User: The target is a putative GCN5-like N-acetyltransferase from Peptoclostridium.

Target sequence: MLSKGEKTLIRRMEREDVDAMVTWPPYEDPLLKDYSFPQFTHGERDVWYGIKNSGLKKCFTVLTISGEVIGYISLRNVNIFSKKAEMGIVFSPKYVDAGYGRDAIKAFLDYYFNGMKYKKLVLRVAAFNRRAYRCYLACGFKYVDKSYMKVNIKKSDIPKDEEFKREKVFIKRGDKIKALFYRMEIST

Starting minibinder: MKEEIKKIYEMFKDFAEKLGITEEDLEEYAEENLSEGMDPDAQLVIAVQRMLKEKLEKQKKKN

Backbone model:
């Protein structure tokens, strides 16, 4: 165990954790579909685990206190000299909206800054993922900039939301849909 | 991404060569098919499997 929150545990990811992740239900919200863990074959799980941990990249498993695998945190673009990295994070849809994400992120930040002795952590979050954006703000992340990124979202699934329209959260570029993403960071 | 593409290509090298797939082909396919939101490593695994399936299906149809 590397870190413990009030209801979550953080440790290094193990290959067997991937077998648990494939059992997670998919996200029902069409905007969040791409955060669903893929139905990988055993061989594909080996490949994913291998490339996820290649080079300087690191992965961590998020568990409940009872030992259920509920999410993972990954570090990429790791710079060992500037002590900076980029975080990716995925949770089972069963564990959204119950404070597990915020608890796990705070527990991981403690390990990241105090255990690893790193200095800055960055991430990107879709503007349409308002809950995640608010969660990162609550954990101490600060907005840095924004950009449009290609997404795998159908035009018919884009909500008719006045704030989304005003903020231009979705745009068309040819036949492709792009969505607005925020870059955020937290420093020690 | 280039490091991950190189690693995946090495894992499938014998099979990829028999299908006429180069590392550059894989990189191009991945760039055309990747999107933001999904875990980039997961997308890469899916893209490779899709590309291999398409190549195998095309070879079967030639016969």
């Amino acid at each position: 165990m590397l870190s413990k929150g009030e209801k979550t545990l953080i440790r290094r990811m193990e290959r067997e954790d991937v077998d648990a992740m494939v059992t997670w239900p998919p996200y029902e919200d069409p905007l969040l579909k791409d955060y669903s863990f893929p139905q990988f074959t055993h061989g594909e799980r080996d490949v994913w685990y291998g490339i996820k941990n290649s080079g300087l990249k690191k992965c961590f498993t998020v568990l409940t206190i009872s030992g259920e695998v509920i999410g993972y945190i990954s570090l990429r673009n790791v710079n060992i000299f500037s002590k900076k990295a980029e975080m990716g994070i995925v949770f089972s849809p069963k564990y959204v909206d119950a404070g597990y994400g915020r608890d796990a992120i705070k527990a991981f930040l403690d390990y990241y800054f105090n255990g690893m002795k790193y200095k800055k952590l960055v991430l990107r979050v879709a503007a349409f993922n308002r809950r995640a954006y608010r969660c990162y703000l609550a954990c101490g992340f600060k907005y840095v900039d924004k950009s449009y990124m290609k997404v795998n979202i159908k035009k018919s699934d884009i909500p008719k939301d006045e704030e989304f329209k005003r903020e231009k959260v979705f745009i068309k570029r040819g036949d492709k849909i792009k969505a607005l993403f925020y870059r955020m960071e937290i420093s020690t | 991404m280039k490091e991950e593409i190189k690693k995946i290509y090495e894992m499938f090298k014998d099979f990829a060569e028999k299908l006429g797939i180069t590392e550059e082909d894989l990189e191009e396919y991945a760039e055309e098919n990747l999107s933001e939101g999904m875990d980039p490593d997961a997308q890469l695994v899916i893209a490779v499997q899709r590309m291999l399936k398409e190549k195998l299906e095309k070879q079967k149809k030639k016969n």

Reply: Every structure and binding outcome here comes from prediction rather than measurement.

User: Would you keep or drop the variant with Glu36 to Gln and Asp41 to Thr?

Reply: Drop it; predicted binding suffers. In the binder's loop, Gln36 preserves the backbone hydrogen bond to target Lys150 but loses the salt bridge to Arg124. In helix 3, Thr41 gives up salt bridges to target Lys52 and Lys57. Removing acids from these basic surroundings probably hurts, though neither replacement is isolated. The starting design remains the template.

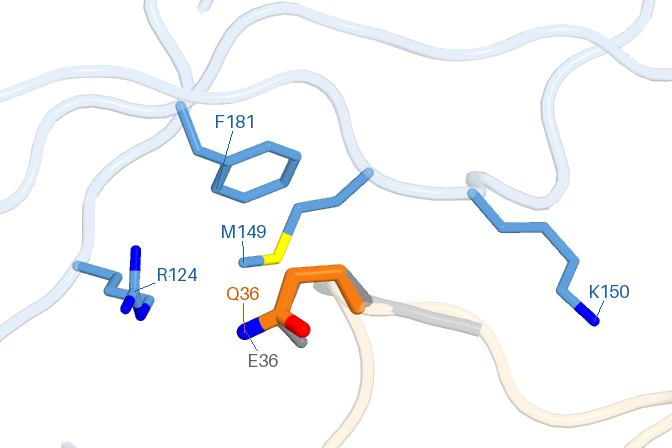
Glu36 to Gln near target Arg124, Met149, Lys150 and Phe181, with the old side chain gray, the new one orange and target residues blue. In every panel, a dashed line is a polar contact in that particular model; the text counts only contacts that most of the models share.

User: Would you expect Lys7 to Glu with Leu34 to Ile to loosen the binder's hold?

Reply: Yes, the predicted hold loosens. Ile34 retains the loop's backbone bond to target Lys150. In helix 1, Glu7 trades packing against target Ile51 and Ser54 for a hydrogen bond to Ser54 and a salt bridge to Lys57, while binder Asp41 loses its own bridge to that lysine. The new polar contacts may not repay those losses.

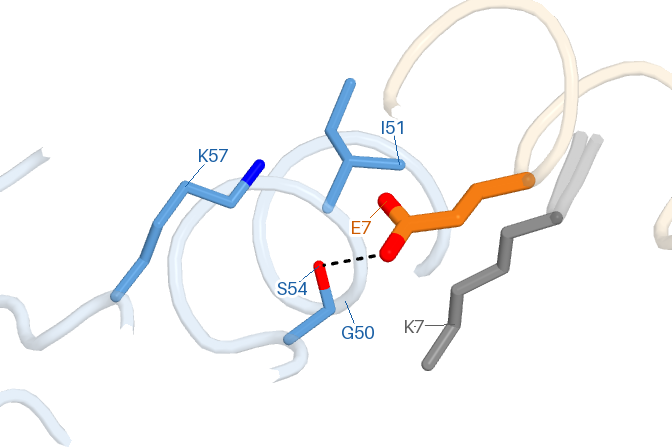
Lys7 to Glu near target Gly50, Ile51, Ser54 and Lys57.

User: Can you tell me whether Glu36 to Tyr with Asp41 to Tyr damages the interface?

Reply: Yes, predicted binding suffers badly. The variant has no reliable placement on the target, so its contacts can't be read. Swapping both salt-bridging acids for bulky neutral rings plausibly sacrifices charge pairing and fit.

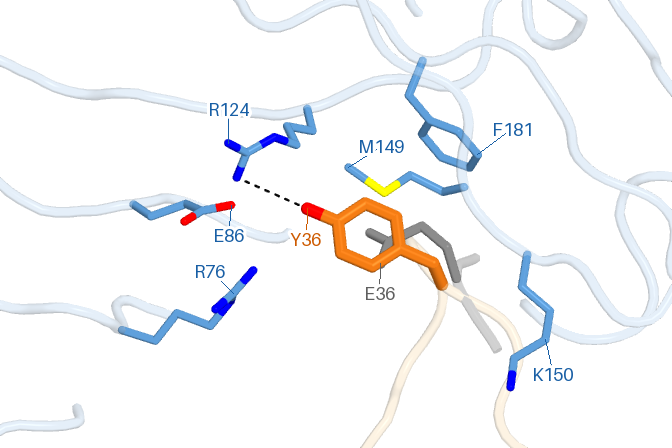
Glu36 to Tyr near target Arg76, Glu86, Arg124, Met149, Lys150 and Phe181.

User: Would you keep or drop Glu4 to Arg with Glu31 to Leu?

Reply: Drop it; computed binding weakens. Glu4 in helix 1 forms a salt bridge with target Lys57, whereas Arg4 brings positive charge close to both Lys57 and Arg76. Position 31 in helix 2 only grazes target Lys150 either way, making repulsion the likelier cause.

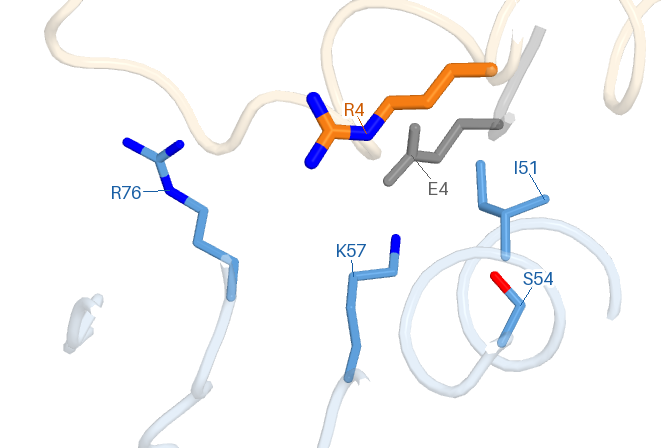
Glu4 to Arg near target Ile51, Ser54, Lys57 and Arg76.

User: Would you expect Phe12 to Val to loosen the hold?

Reply: Yes, it loosens in the model. Phe12 in helix 1 just brushes target Val47, and valine makes no lasting contact. Loop bonds also shift, with binder Leu34 letting go of target Lys150 and binder Asp39 of target Tyr72. Perhaps the ring supports the binder's own fold.

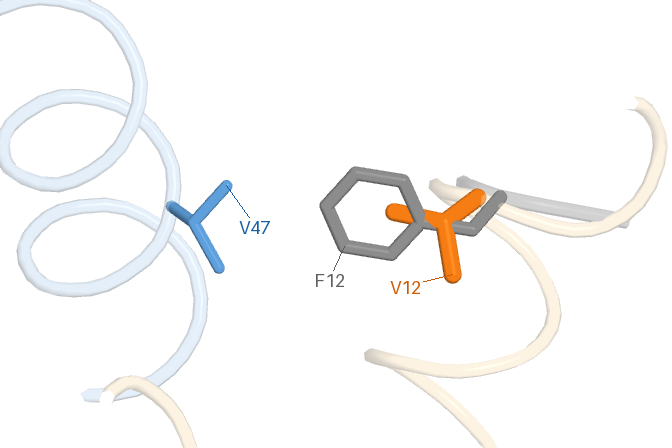
Phe12 to Val near target Val47.

User: Does Glu32 to Phe with Leu44 to Ser damage the interface?

Reply: Yes, predicted binding falls sharply, and no trustworthy arrangement emerges. In the template, Glu32 of helix 2 makes a backbone hydrogen bond to target Lys150, while Leu44 of helix 3 scarcely meets target Ile51. Serine might weaken the binder's core, but either replacement could be responsible.

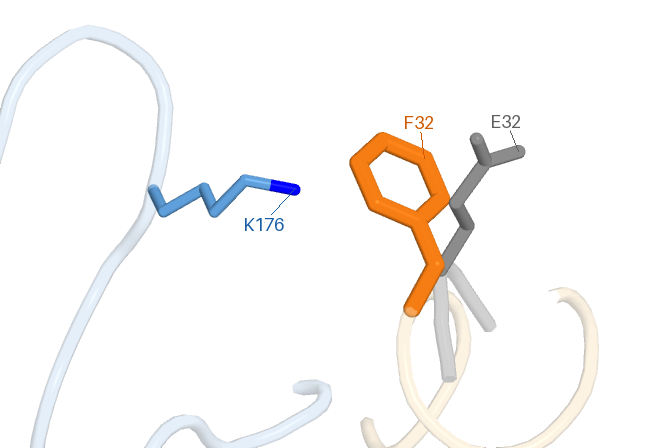
Glu32 to Phe near target Lys176, with the variant laid onto the earlier design's pose.

User: Would you keep or drop Glu36 to Asp with Ala42 to Ile?

Reply: Drop it; modelled binding is far weaker. The shorter Asp36 still bonds to target Lys150 but no longer reaches Arg124 or Phe181. In helix 3, Ile42 presses against target Phe37, Pro38, Phe40 and Trp48, where alanine makes only light contact. Binder Asp39 loses its hydrogen bond to Trp48, so the added bulk may be crowding this patch.

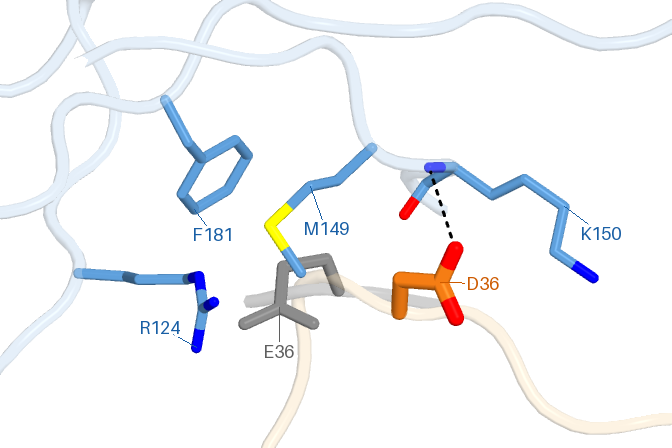
Glu36 to Asp near target Arg124, Met149, Lys150 and Phe181.

User: Would you expect Asn33 to His to loosen the hold?

Reply: No, the predicted hold is about the same. Asn33 in helix 2 merely skims target Lys150, and histidine finds no stable partner, so little seems to be at stake. The template stays.

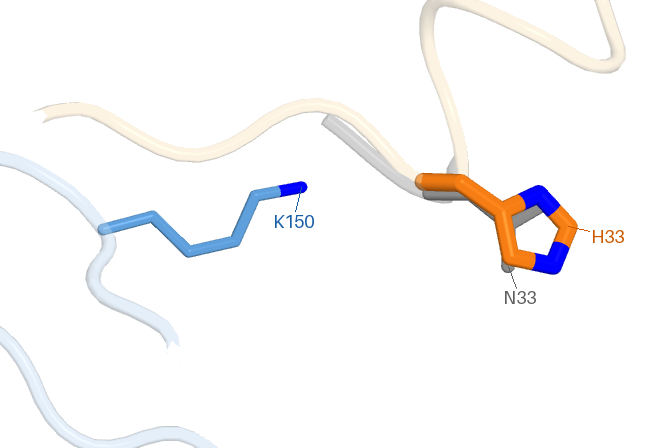
Asn33 to His near target Lys150.

User: Can you tell me whether Lys7 to Met with Met38 to Gly damages the interface?

Reply: No, it is predicted to benefit binding. Met7 retains packing on target Ile51 and Ser54 and adds Gly50, a largely nonpolar patch that should suit an uncharged chain. Gly38 surrenders most contact with target Asp34 but may let the loop settle, as binder Ser35 now hydrogen-bonds to the backbone of target Asn152. The credit can't be divided, and both replacements enter the template.

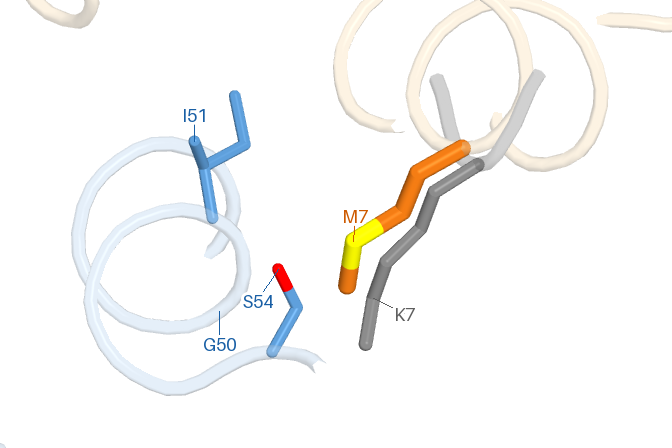
Lys7 to Met near target Gly50, Ile51 and Ser54.

User: Would you keep or drop Ile8 to Val with Ala42 to Arg?

Reply: Drop it; predicted binding suffers greatly. In helix 1, the smaller Val8 keeps target Ile51 but loses Val47. Where Ala42 rests on target Pro38, arginine also reaches Tyr35, Phe40, Trp48 and the backbone of Asp34. Burying a long, charged chain among aromatic rings may cost more than those contacts return, though Val8 could contribute.

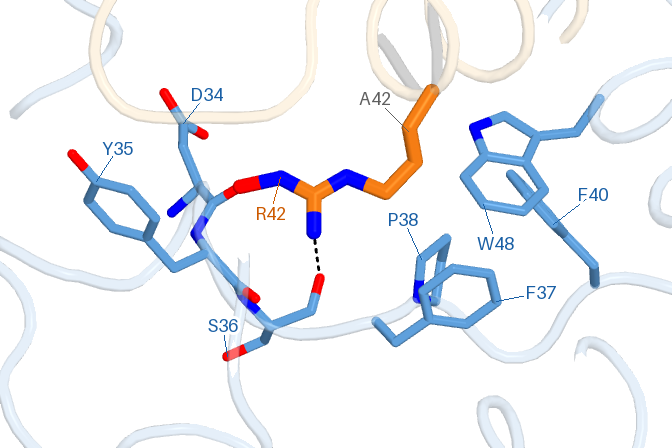
Ala42 to Arg near target Asp34, Tyr35, Pro38, Phe40 and Trp48.

User: Would you expect Gln43 to Arg to loosen the hold?

Reply: Yes, the computed hold loosens. Gln43 in helix 3 hardly reaches target Asp34, and arginine forms a salt bridge with it. However, binder Ser35 loses its hydrogen bond and packing with target Asn152, suggesting that the new pairing disturbs the loop.

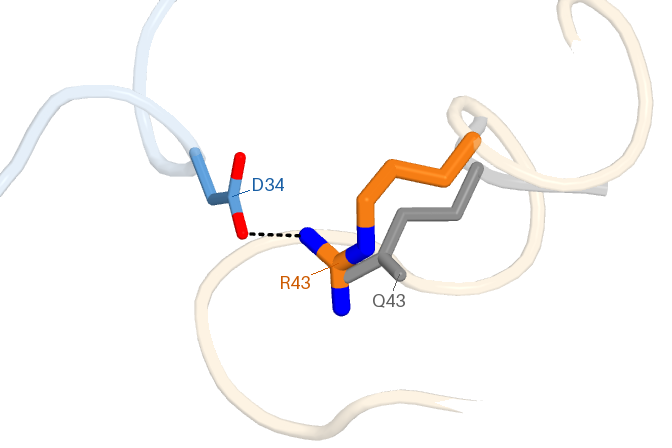
Gln43 to Arg near target Asp34.

User: Does Val48 to Ala damage the interface?

Reply: No, predicted binding improves, and this variant becomes the template. Neither side chain at this helix 3 position holds a contact with the target. Elsewhere, binder Met11 gains packing on target Gly43 and Glu44, and binder Asp39 on target Trp48, while binder Ile8 and Val45 lose some. The smaller residue may let the helices reseat, but the contacts don't settle why that helps.

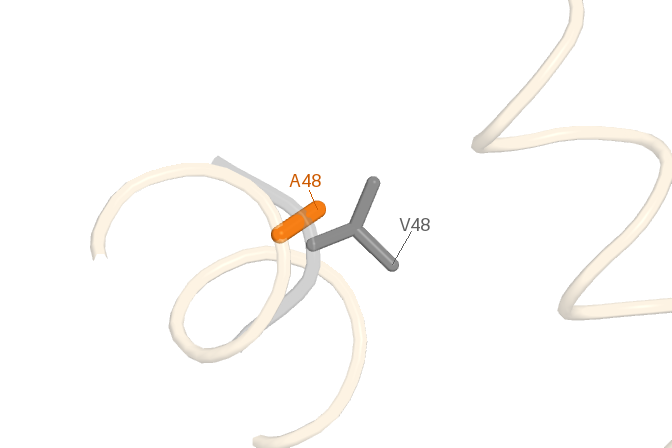
Val48 to Ala, with no target residue close enough to be drawn.

User: Would you keep or drop Met7 to Glu with Asp41 to Met?

Reply: Drop it; expected binding is much weaker. Glu7 exchanges packing on target Gly50 and Ile51 for a hydrogen bond to Ser54. Met41 still lies against target Ile51 and Lys52 but cannot form salt bridges with Lys52 and Lys57. Either loss could matter.

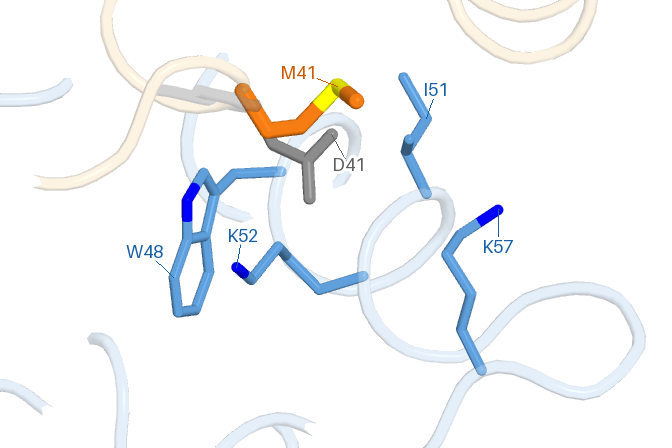
Asp41 to Met near target Trp48, Ile51, Lys52 and Lys57.

User: Would you expect Phe12 to Leu with Leu34 to Arg to loosen the hold?

Reply: No, the modelled hold barely changes, and the template stays. Leu12 loses a faint contact with target Glu44, and Arg34 only brushes target Lys150 instead of bonding to it through the backbone. That bond seems dispensable, and leucine may fill space within the binder better than valine does.

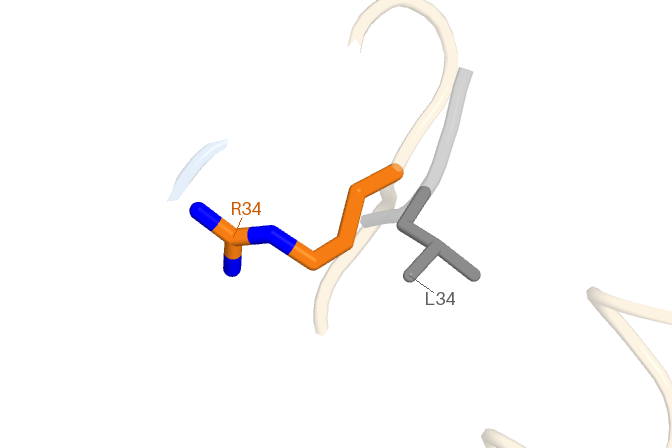
Leu34 to Arg, with no target residue close enough to be drawn.

User: Can you tell me whether Met7 to Glu alone damages the interface?

Reply: Yes, predicted binding drops steeply. Methionine sits against target Gly50 and Ile51, whereas glutamate only skirts them and Ser54. A charged tip probably suits this patch poorly. This replacement alone is enough for a large loss, so the cost of Asp41 to Met remains unknown.

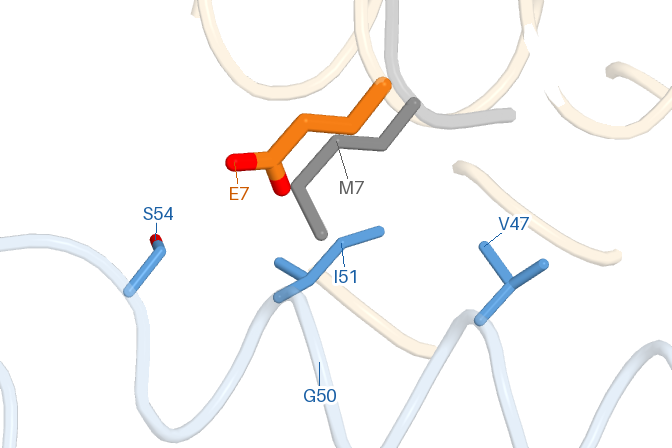
Met7 to Glu near target Val47, Gly50, Ile51 and Ser54.

User: Which design comes out best overall?

Reply: The template carrying Lys7 to Met, Met38 to Gly and Val48 to Ala. It is predicted to bind better than the start, with a confidently modelled interface.

Final sequence: MKEEIKMIYEMFKDFAEKLGITEEDLEEYAEENLSEGGDPDAQLVIAAQRMLKEKLEKQKKKN

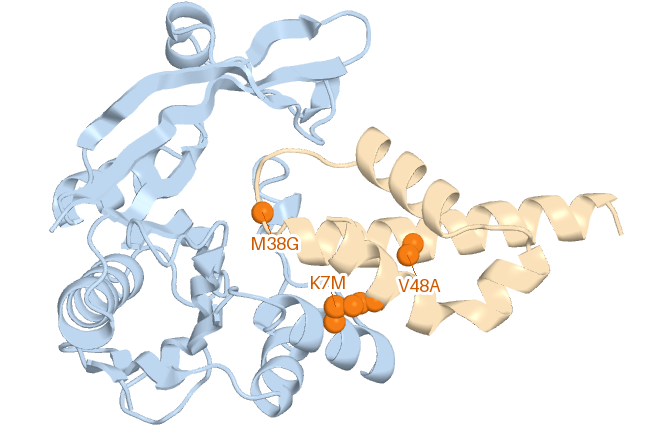
The final complex, with the target pale blue, the binder pale orange and side chains that differ from the start as orange spheres.

User: What does this target want from a binder?

Reply: The predictions favor nonpolar side chains along helix 1, where binder Met7, Ile8 and Met11 cover the target helix around Val47, Gly50 and Ile51. They also favor acids facing the target's lysines: binder Glu4 pairs with Lys57, Asp41 with Lys52 and Lys57, and Asp39 with Lys52 while hydrogen-bonding to Trp48 and Tyr72.

Binder Glu32, Leu34 and Glu36 hold target Lys150 through backbone bonds, with Ser35 against Val151 and Asn152. Glutamate's length seems useful at 36 for packing on target Met149 and Phe181, although its Arg124 salt bridge is absent from the final model. In helix 3, small Ala42 and nonpolar Val45 and Ile46 cover target Pro38 and Phe40, and Gln49 hydrogen-bonds to target Glu44. Small residues at binder positions 38 and 48 accompany the gains.

The predictions argue against glutamate at binder position 7, valine at 12 and arginine at 43. On evidence from paired replacements only, they also discourage positive charge at 4, bulk at 42 and removing the acids at 36 and 41.